# Fitting a nanobody around a tryptophan

A tryptophan sits on a loop of our target, a DUF1801 domain-containing protein from Spirosoma. It belongs to a site that mixes hydrophobic side chains with histidines, lysines and arginines, and our binder, a 125-residue nanobody, reaches that site with all three CDR loops. Every structure and outcome here is computed, with no experiment behind it.

Target sequence: MTVDDYINQQPADLQRILRWLRKIIVSSDPSIREKIAWQIPVFTFRQVNVMYLNVVRGRRGLPPDVIIELAFMAGHHLPDELGMLMSAGRKQVRSLPIRGVDDPEADIVRTYIQEALLLIENRHGE

Starting nanobody: QVQLVESGGGSVQAGGSLRLSCAASGNTYSILEMGWFRQGPGKEREGVASIFTIIGRTYYTDSVKGRFTISQDNAKNTIYLQMNSLKPEDTAMYFCAGLVSDPGSDDDKDEFRYWGRGTQVTVSS

In silico complex, binder last:
């Protein structure tokens, strides 16, 4: 199954949000690659899993208006001056909650993505 | 599922060195952190050293700083613990553990979920 296949299987409102997010992610660096893992879209940079998209609408313990999470796998290391990342009880993963197209604004999404890529570029011991 | 297999334990005299290895297999892409824990006789299990596998940052408990070094070989999905200047108080069963993410689950949280069976380290005076 491809990321295209995953997105095409979603309801129309989710397809619009997922395509918007996917475009921001893959346009952030030409080395980003996409795959399906955990039955969801996962994005790699320099052979390392960096972030994933997960549909969380209706998930217990989350605000009901959060539709999708853009999750950062080393997210606890990310700067979060805007205070927008959620842990949801996770030790290391942090997620940017997505409520719709351009919510949060694309520039905010892009900023968190770029910080995540910098973590990988500057990783210790490599 | 992730499987962890430790090796490299044994008996040494105080001041000696040992190198532990822990090989991970299975869904290794879900691993966010790997680490070494130990449990000495009559003691609670304690963290020794860990590495955040994505960014390579390391942590050590105070009693091993400067003596132990954790490292990783991502191509082999393996971490190592180089233990130098060993002391009798380092005697313990050493366990490898993996902290994993499971976003496909409705109750997703990342925690040390997978554990090896342990390898014994004995340091004699």
């Amino acid at each position: 199954m491809t990321v295209d296949d995953y997105i095409n299987q979603q309801p129309a409102d989710l397809q619009r949000i997922l395509r918007w997010l996917r475009k921001i992610i893959v346009s952030s660096d030409p080395s980003i690659r996409e795959k399906i893992a955990w039955q969801i879209p996962v994005f790699t940079f320099r052979q390392v899993n960096v972030m994933y998209l997960n549909v969380v609408r209706g998930r217990r313990g989350l605000p009901p208006d959060v539709i999708i999470e853009l999750a950062f796998m080393a997210g606890h290391h990310l700067p979060d001056e805007l205070g927008m990342l959620m842990s949801a009880g996770r030790k290391q993963v942090r997620s940017l909650p997505i409520r719709g197209v351009d919510d949060p604004e694309a520039d905010i999404v892009r900023t968190y993505i770029q910080e995540a890529l910098l973590l990988i570029e500057n990783r210790h011991g490599e | 599922q992730v499987q962890l297999v430790e090796s490299g334990g044994g008996s040494v005299q105080a001041g000696g060195s040992l190198r532990l290895s822990c090989a991970a297999s299975g869904n290794t892409y879900s691993i966010l952190e790997m680490g070494w824990f130990r449990q000495g006789p009559g003691k609670e299990r304690e963290g020794v050293a860990s590495i955040f596998t994505i960014i390579g940052r390391t942590y050590y408990t105070d009693s091993v700083k400067g003596r132990f070094t954790i490292s990783q070989d991502n191509a082999k999905n393996t971490i190592y613990l180089q233990m130098n200047s060993l002391k009798p108080e380092d005697t313990a069963m050493y366990f490898c553990a993996g902290l994993v993410s499971d976003p496909g689950s409705d109750d997703d949280k990342d925690e040390f979920r997978y554990w090896g069976r342990g390898t014994q380290v004995t340091v004699s005076s």

Numbering runs sequentially along each chain, not by an antibody scheme, and the target's tryptophan is W38. Substitutions are always in the binder, and each mutant is compared with the reference, the best design so far.

## Contacts across the three loops

The first mutant combines L32V and D110E. Binder L32 rests against target M73 and Q92, while D110 touches target R90 and K91 and hydrogen-bonds to the backbone of K91 and Q92. With both substitutions, the target is predicted to find the nanobody a looser partner. No reliable pose emerges. Valine may fall short, or glutamate may overshoot those backbone groups.

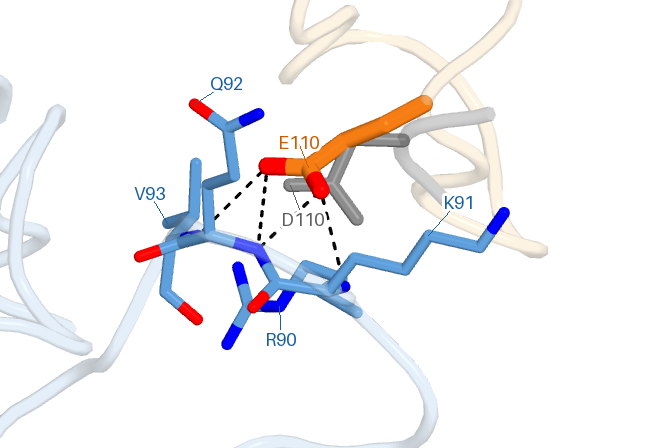
D110E near target R90, K91 and Q92, with the old side chain gray, the new one orange and target residues blue. Here and below, any dashes link polar atoms that lie close in one sampled model; the discussion ignores those that don't recur across predictions.

I55T changes a CDR2 residue that leans on target H77 and shares a backbone hydrogen bond with target H124. Its predicted binding trails the reference's. The mutant's placement is uncertain, but threonine is smaller and more polar, suggesting that hydrophobic surface matters here.

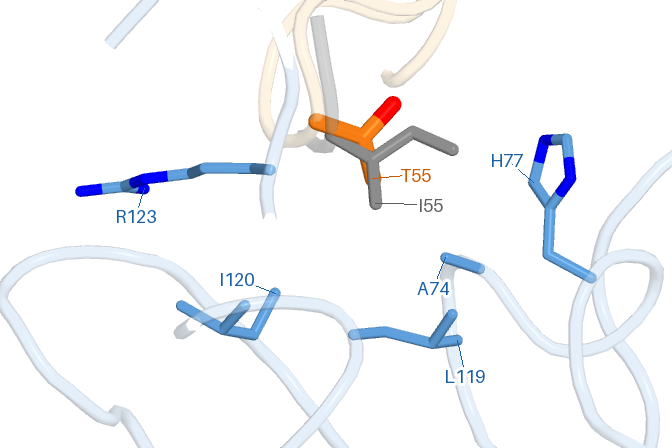
I55T laid onto the earlier pose, near target H77, L119 and I120.

Next come P103W and F112Q in CDR3. Binder P103 nestles against target W38, I40 and Y52, its backbone bonding to target N54, while F112 has no steady contact. Carrying both, the nanobody is expected to bind more weakly. It has no dependable pose, perhaps because tryptophan is too bulky for proline's place.

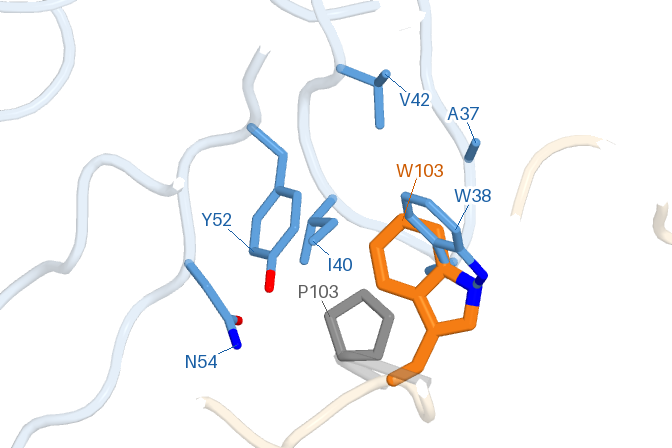
P103W laid onto the earlier pose, near target W38, I40 and Y52.

G56P and S105L replace residues that only graze target H124 and R59, respectively. Predicted binding goes down. Contacts cannot explain this without a trustworthy pose, though proline could restrict the shape of CDR2.

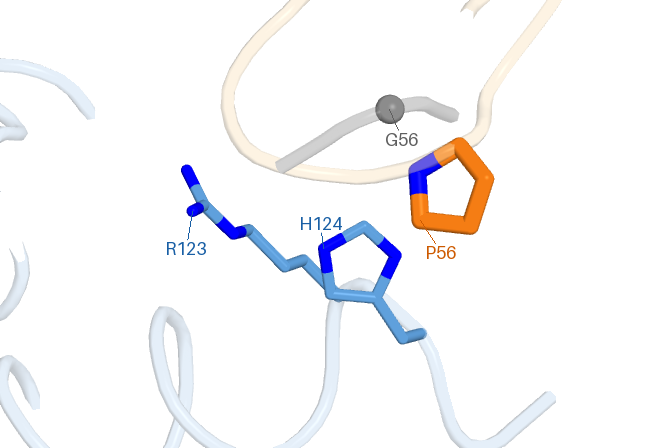
G56P beside target R123 and H124.

Binder S30 lies against target W38, and binder R57 against target H77. With S30T and R57G, computed binding deteriorates. The complex is unresolved, and either crowding by threonine's methyl group or loss of the arginine contact could be responsible.

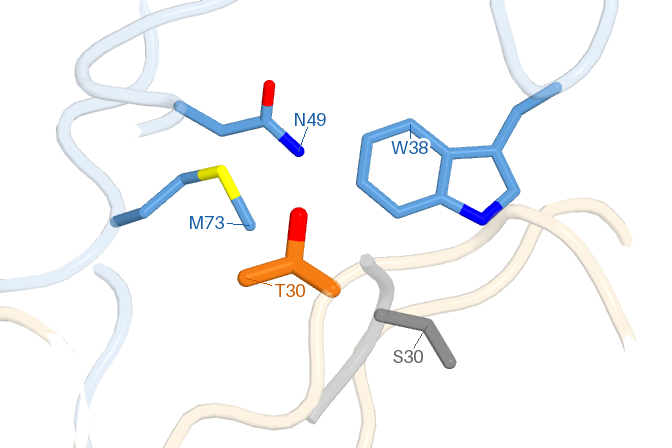
S30T laid onto the earlier pose, near target W38, N49 and M73.

E33D shortens a residue that forms a salt bridge with target K91 and a hydrogen bond with Q92, while S105K replaces the serine grazing target R59. Built in together, they make the nanobody a looser partner in the prediction. No clear pose results. Aspartate may lack reach, or lysine may be repelled by the target's arginine.

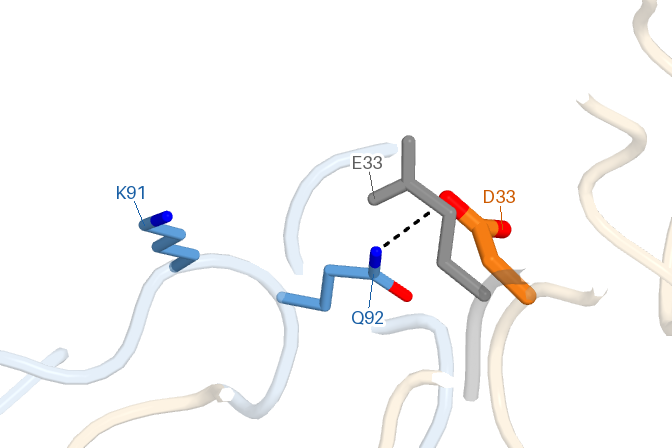
E33D beside target K91 and Q92.

Y29W and L32Q both alter CDR1. Binder Y29 touches target A37 and W38, with a backbone hydrogen bond to N49, and binder L32 covers target M73 and Q92. Modelled binding falls behind the reference's. The new contacts are uncertain, but a larger ring or a polar group beside methionine might fit poorly.

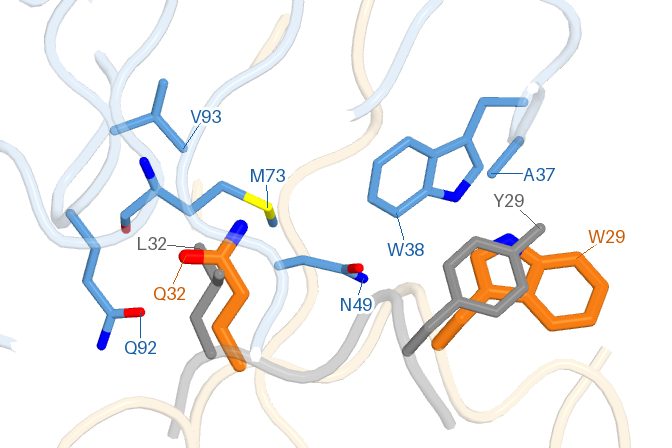
Y29W and L32Q near target A37, W38, M73 and Q92.

P103W returns with R57H, replacing the proline beside target W38, I40 and Y52 and the arginine on target H77. With this pair, the nanobody is predicted to be a weaker binder. Again no pose is convincing. Both mutants containing P103W lose ground, which casts suspicion on it without isolating it.

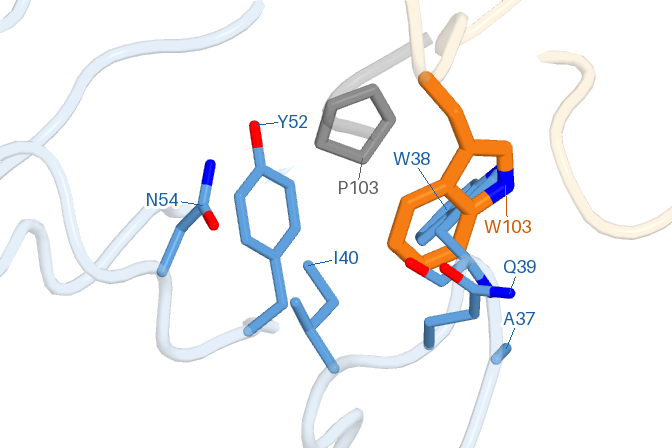
P103W laid onto the earlier pose, near target W38, Q39, I40 and Y52.

## Around the target's Y52 and M73

S101Y enlarges a CDR3 serine that just brushes target W38, Y52 and V93. Predicted binding goes up, and this mutant becomes the reference. The tyrosine contacts target Y52, M73, R90 and V93 and hydrogen-bonds to Y52 and R90. It probably fills empty space with its ring while bringing a hydroxyl within reach of polar partners. Elsewhere, binder S30 trades packing for a hydrogen bond to target W38, and binder I55 loses its backbone bond to target H124.

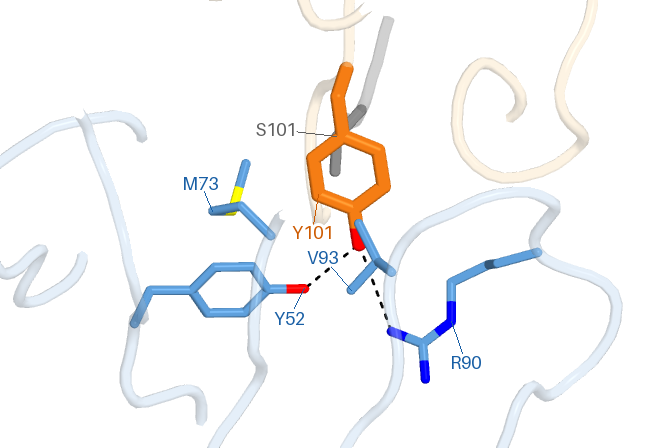
S101Y among target Y52, M73, R90 and V93.

Binder L32 still meets target M73 and Q92, and binder I55 now touches target H77 and L119. With L32S and I55D, predicted binding deteriorates sharply. No credible pose remains, plausibly because two hydrophobic contacts give way to groups that prefer water.

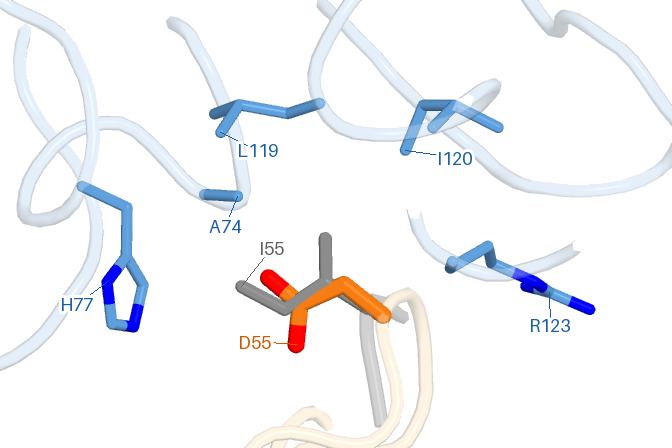
I55D laid onto the earlier pose, near target H77, L119 and I120.

F52V and P103A trim the binder's phenylalanine on target Q92 and its proline on target W38, I40 and Y52. If both go in, the target is expected to find a far looser partner. The nanobody cannot be placed reliably. Lost contact surface or a floppier CDR3 could be the cause.

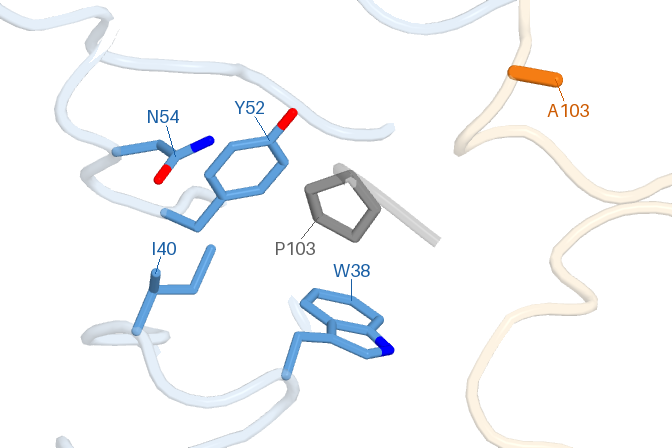
P103A laid onto the earlier pose, near target W38, I40 and Y52.

S30G removes a hydroxyl bonded to target W38. Its companion, I54F, enlarges a residue that sits against target V48 and M73, with a backbone hydrogen bond to R123. This mutant's computed binding trails the reference's by a wide margin. Its pose is uncertain, but phenylalanine may be too large for the space.

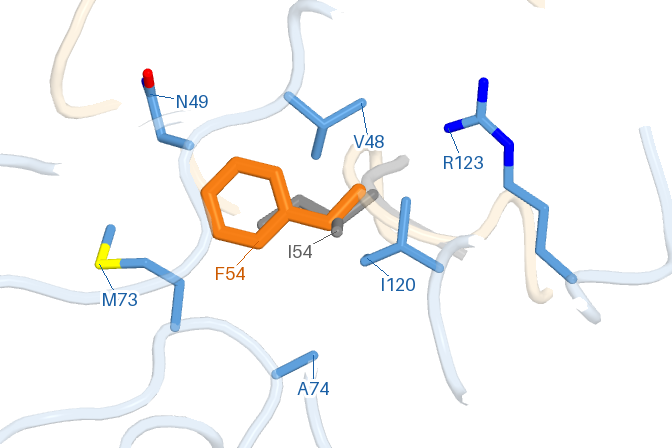
I54F near target V48, M73, A74 and I120.

L32H and P103N put polar groups where leucine meets target M73 and Q92 and proline meets target W38, I40 and Y52. Carrying them, the nanobody is predicted to bind far more weakly. No firm arrangement emerges, consistent with one or both positions preferring nonpolar side chains.

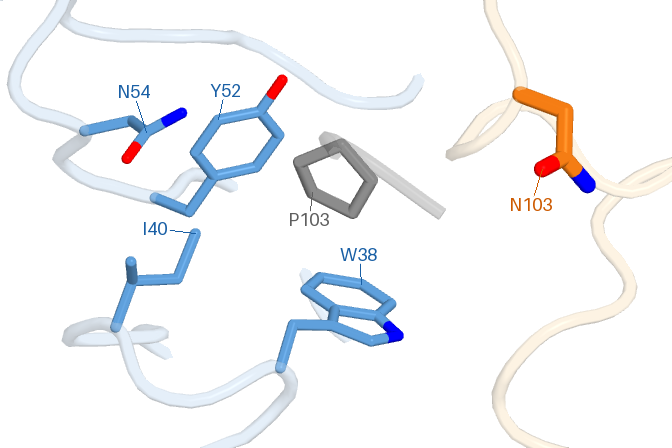
P103N laid onto the earlier pose, near target W38, I40 and Y52.

## CDR1 and the tip of CDR2

Y29D comes with G56A. In the reference, binder Y29 only skims target A37 and N49, and binder G56 has no steady contact. Predicted binding rises, and both substitutions join S101Y in the reference. D29 forms a salt bridge with target K35, touches W38 and hydrogen-bonds to N49 through backbone and side chain. Binder A56 merely grazes target R123, H124 and G125. The new charge pair seems the likelier explanation, although neither substitution is tested alone.

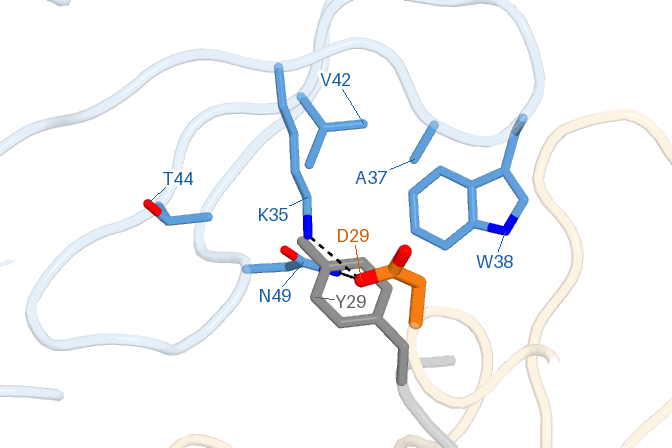
Y29D near target K35, A37, W38 and N49.

S30L and I55S replace the serine bonded to target W38 and the isoleucine against target H77 and L119. Modelled binding worsens. L30 now lies on target W38, while S55 hydrogen-bonds to target H77 and touches L119. Binder I54 gains contact with target V48 and A74, but binder F52 and Y101 lose target A74 and M73, respectively. As with threonine and aspartate, a polar residue at position 55 may be a poor exchange for isoleucine.

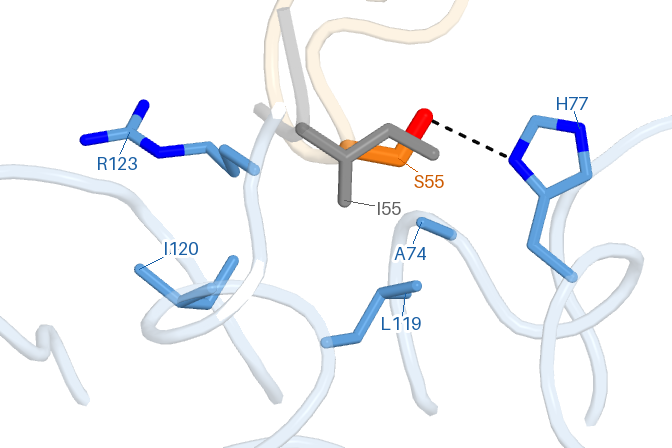
I55S near target H77, L119 and I120.

A56R lengthens the alanine grazing target R123, H124 and G125. With it, the target is predicted to find an essentially unchanged partner, so the reference keeps alanine. The arginine contacts target H124 and G125 and bonds to the H124 backbone, but approaches the positive charge of R123. Binder D29 also loses a hydrogen bond to target N49. Gains and costs may cancel.

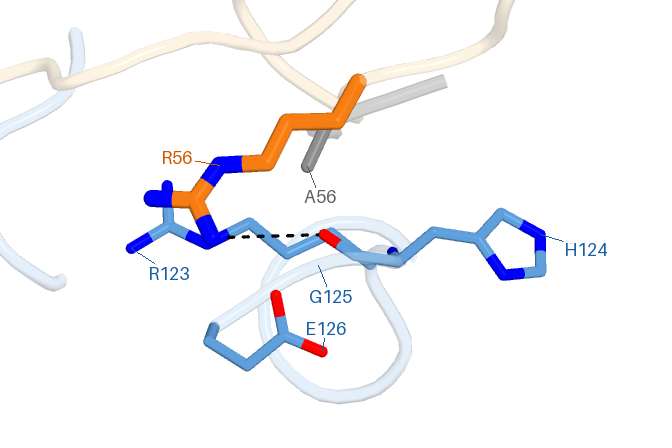
A56R beside target R123, H124 and G125.

## The target's H77, K91 and W38

F52L shrinks a residue touching target A74, H76, H77 and Q92. Alongside it, D110S replaces the aspartate that contacts target K91 and bonds to the K91 and Q92 backbone. Predicted binding surpasses the reference's, and both are kept. L52 only brushes target H76, H77 and Q92, and S110 touches target K91 without those hydrogen bonds. These thinner contacts do not explain the gain, but resettling might. Binder E33 regains its salt bridge to target K91 and binder I54 picks up target V48 and A74, although binder Y101 loses target M73.

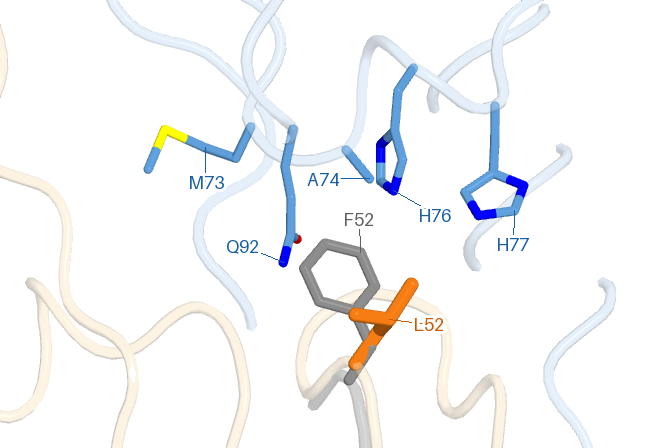
F52L near target A74, H76, H77 and Q92.

S30G reappears with D102V, replacing two residues that hydrogen-bond to target W38. Carrying both, the nanobody is expected to bind more strongly, and it becomes the reference. G30 and V102 hardly reach the tryptophan. Binder D29, I54 and framework N74 gain contacts with target A37, I120 and V48, respectively, while binder E33 loses its bonds to target K91 and Q92. A shift in packing may underlie the gain. The result also points toward I54F as the trouble in the earlier S30G mutant, though the backgrounds differ.

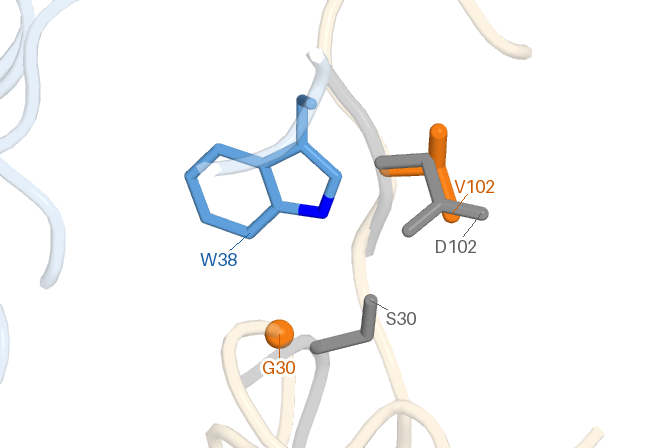
S30G and D102V beside target W38.

## The whole interface

The best design carries Y29D, S30G, F52L, G56A, S101Y, D102V and D110S. Its interface is confidently modelled, and its predicted binding is far better than the starting nanobody's.

Final sequence: QVQLVESGGGSVQAGGSLRLSCAASGNTDGILEMGWFRQGPGKEREGVASILTIIARTYYTDSVKGRFTISQDNAKNTIYLQMNSLKPEDTAMYFCAGLVYVPGSDDDKSEFRYWGRGTQVTVSS

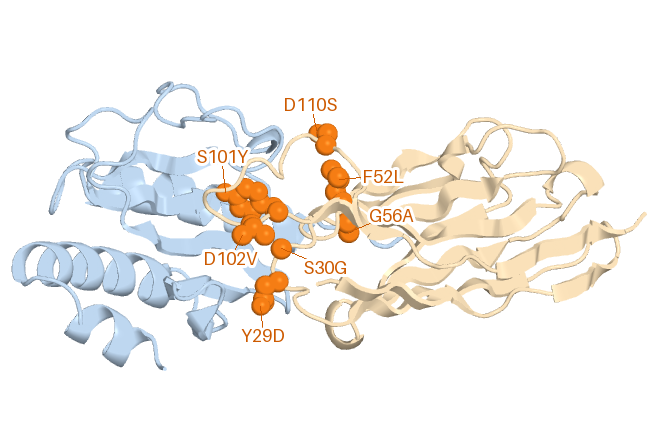
The final complex, with the target pale blue, the binder pale orange and side chains that differ from the start as orange spheres.

The predictions favor a tyrosine at binder position 101, packing and hydrogen-bonding with target Y52 and R90. This is the only gain traced to a single substitution. They also favor keeping the binder's nonpolar contacts: P103 against target W38, I40 and Y52, L32 against target M73, I54 against target V48, M73, A74 and I120, and I55 against target H77 and L119.

Paired substitutions give softer support for aspartate at binder position 29 facing target K35, glycine at 30, leucine at 52, valine at 102 and serine at 110. Position 56 accepts alanine or arginine about equally.

The predictions discourage polar residues at binder position 55 and, on evidence from pairs alone, replacing L32 or P103 or putting a bulky ring at 54. Hydrogen bonds can be given up while predicted binding improves, so the favored binder is one with well-fitted hydrophobic side chains and a few well-placed polar groups.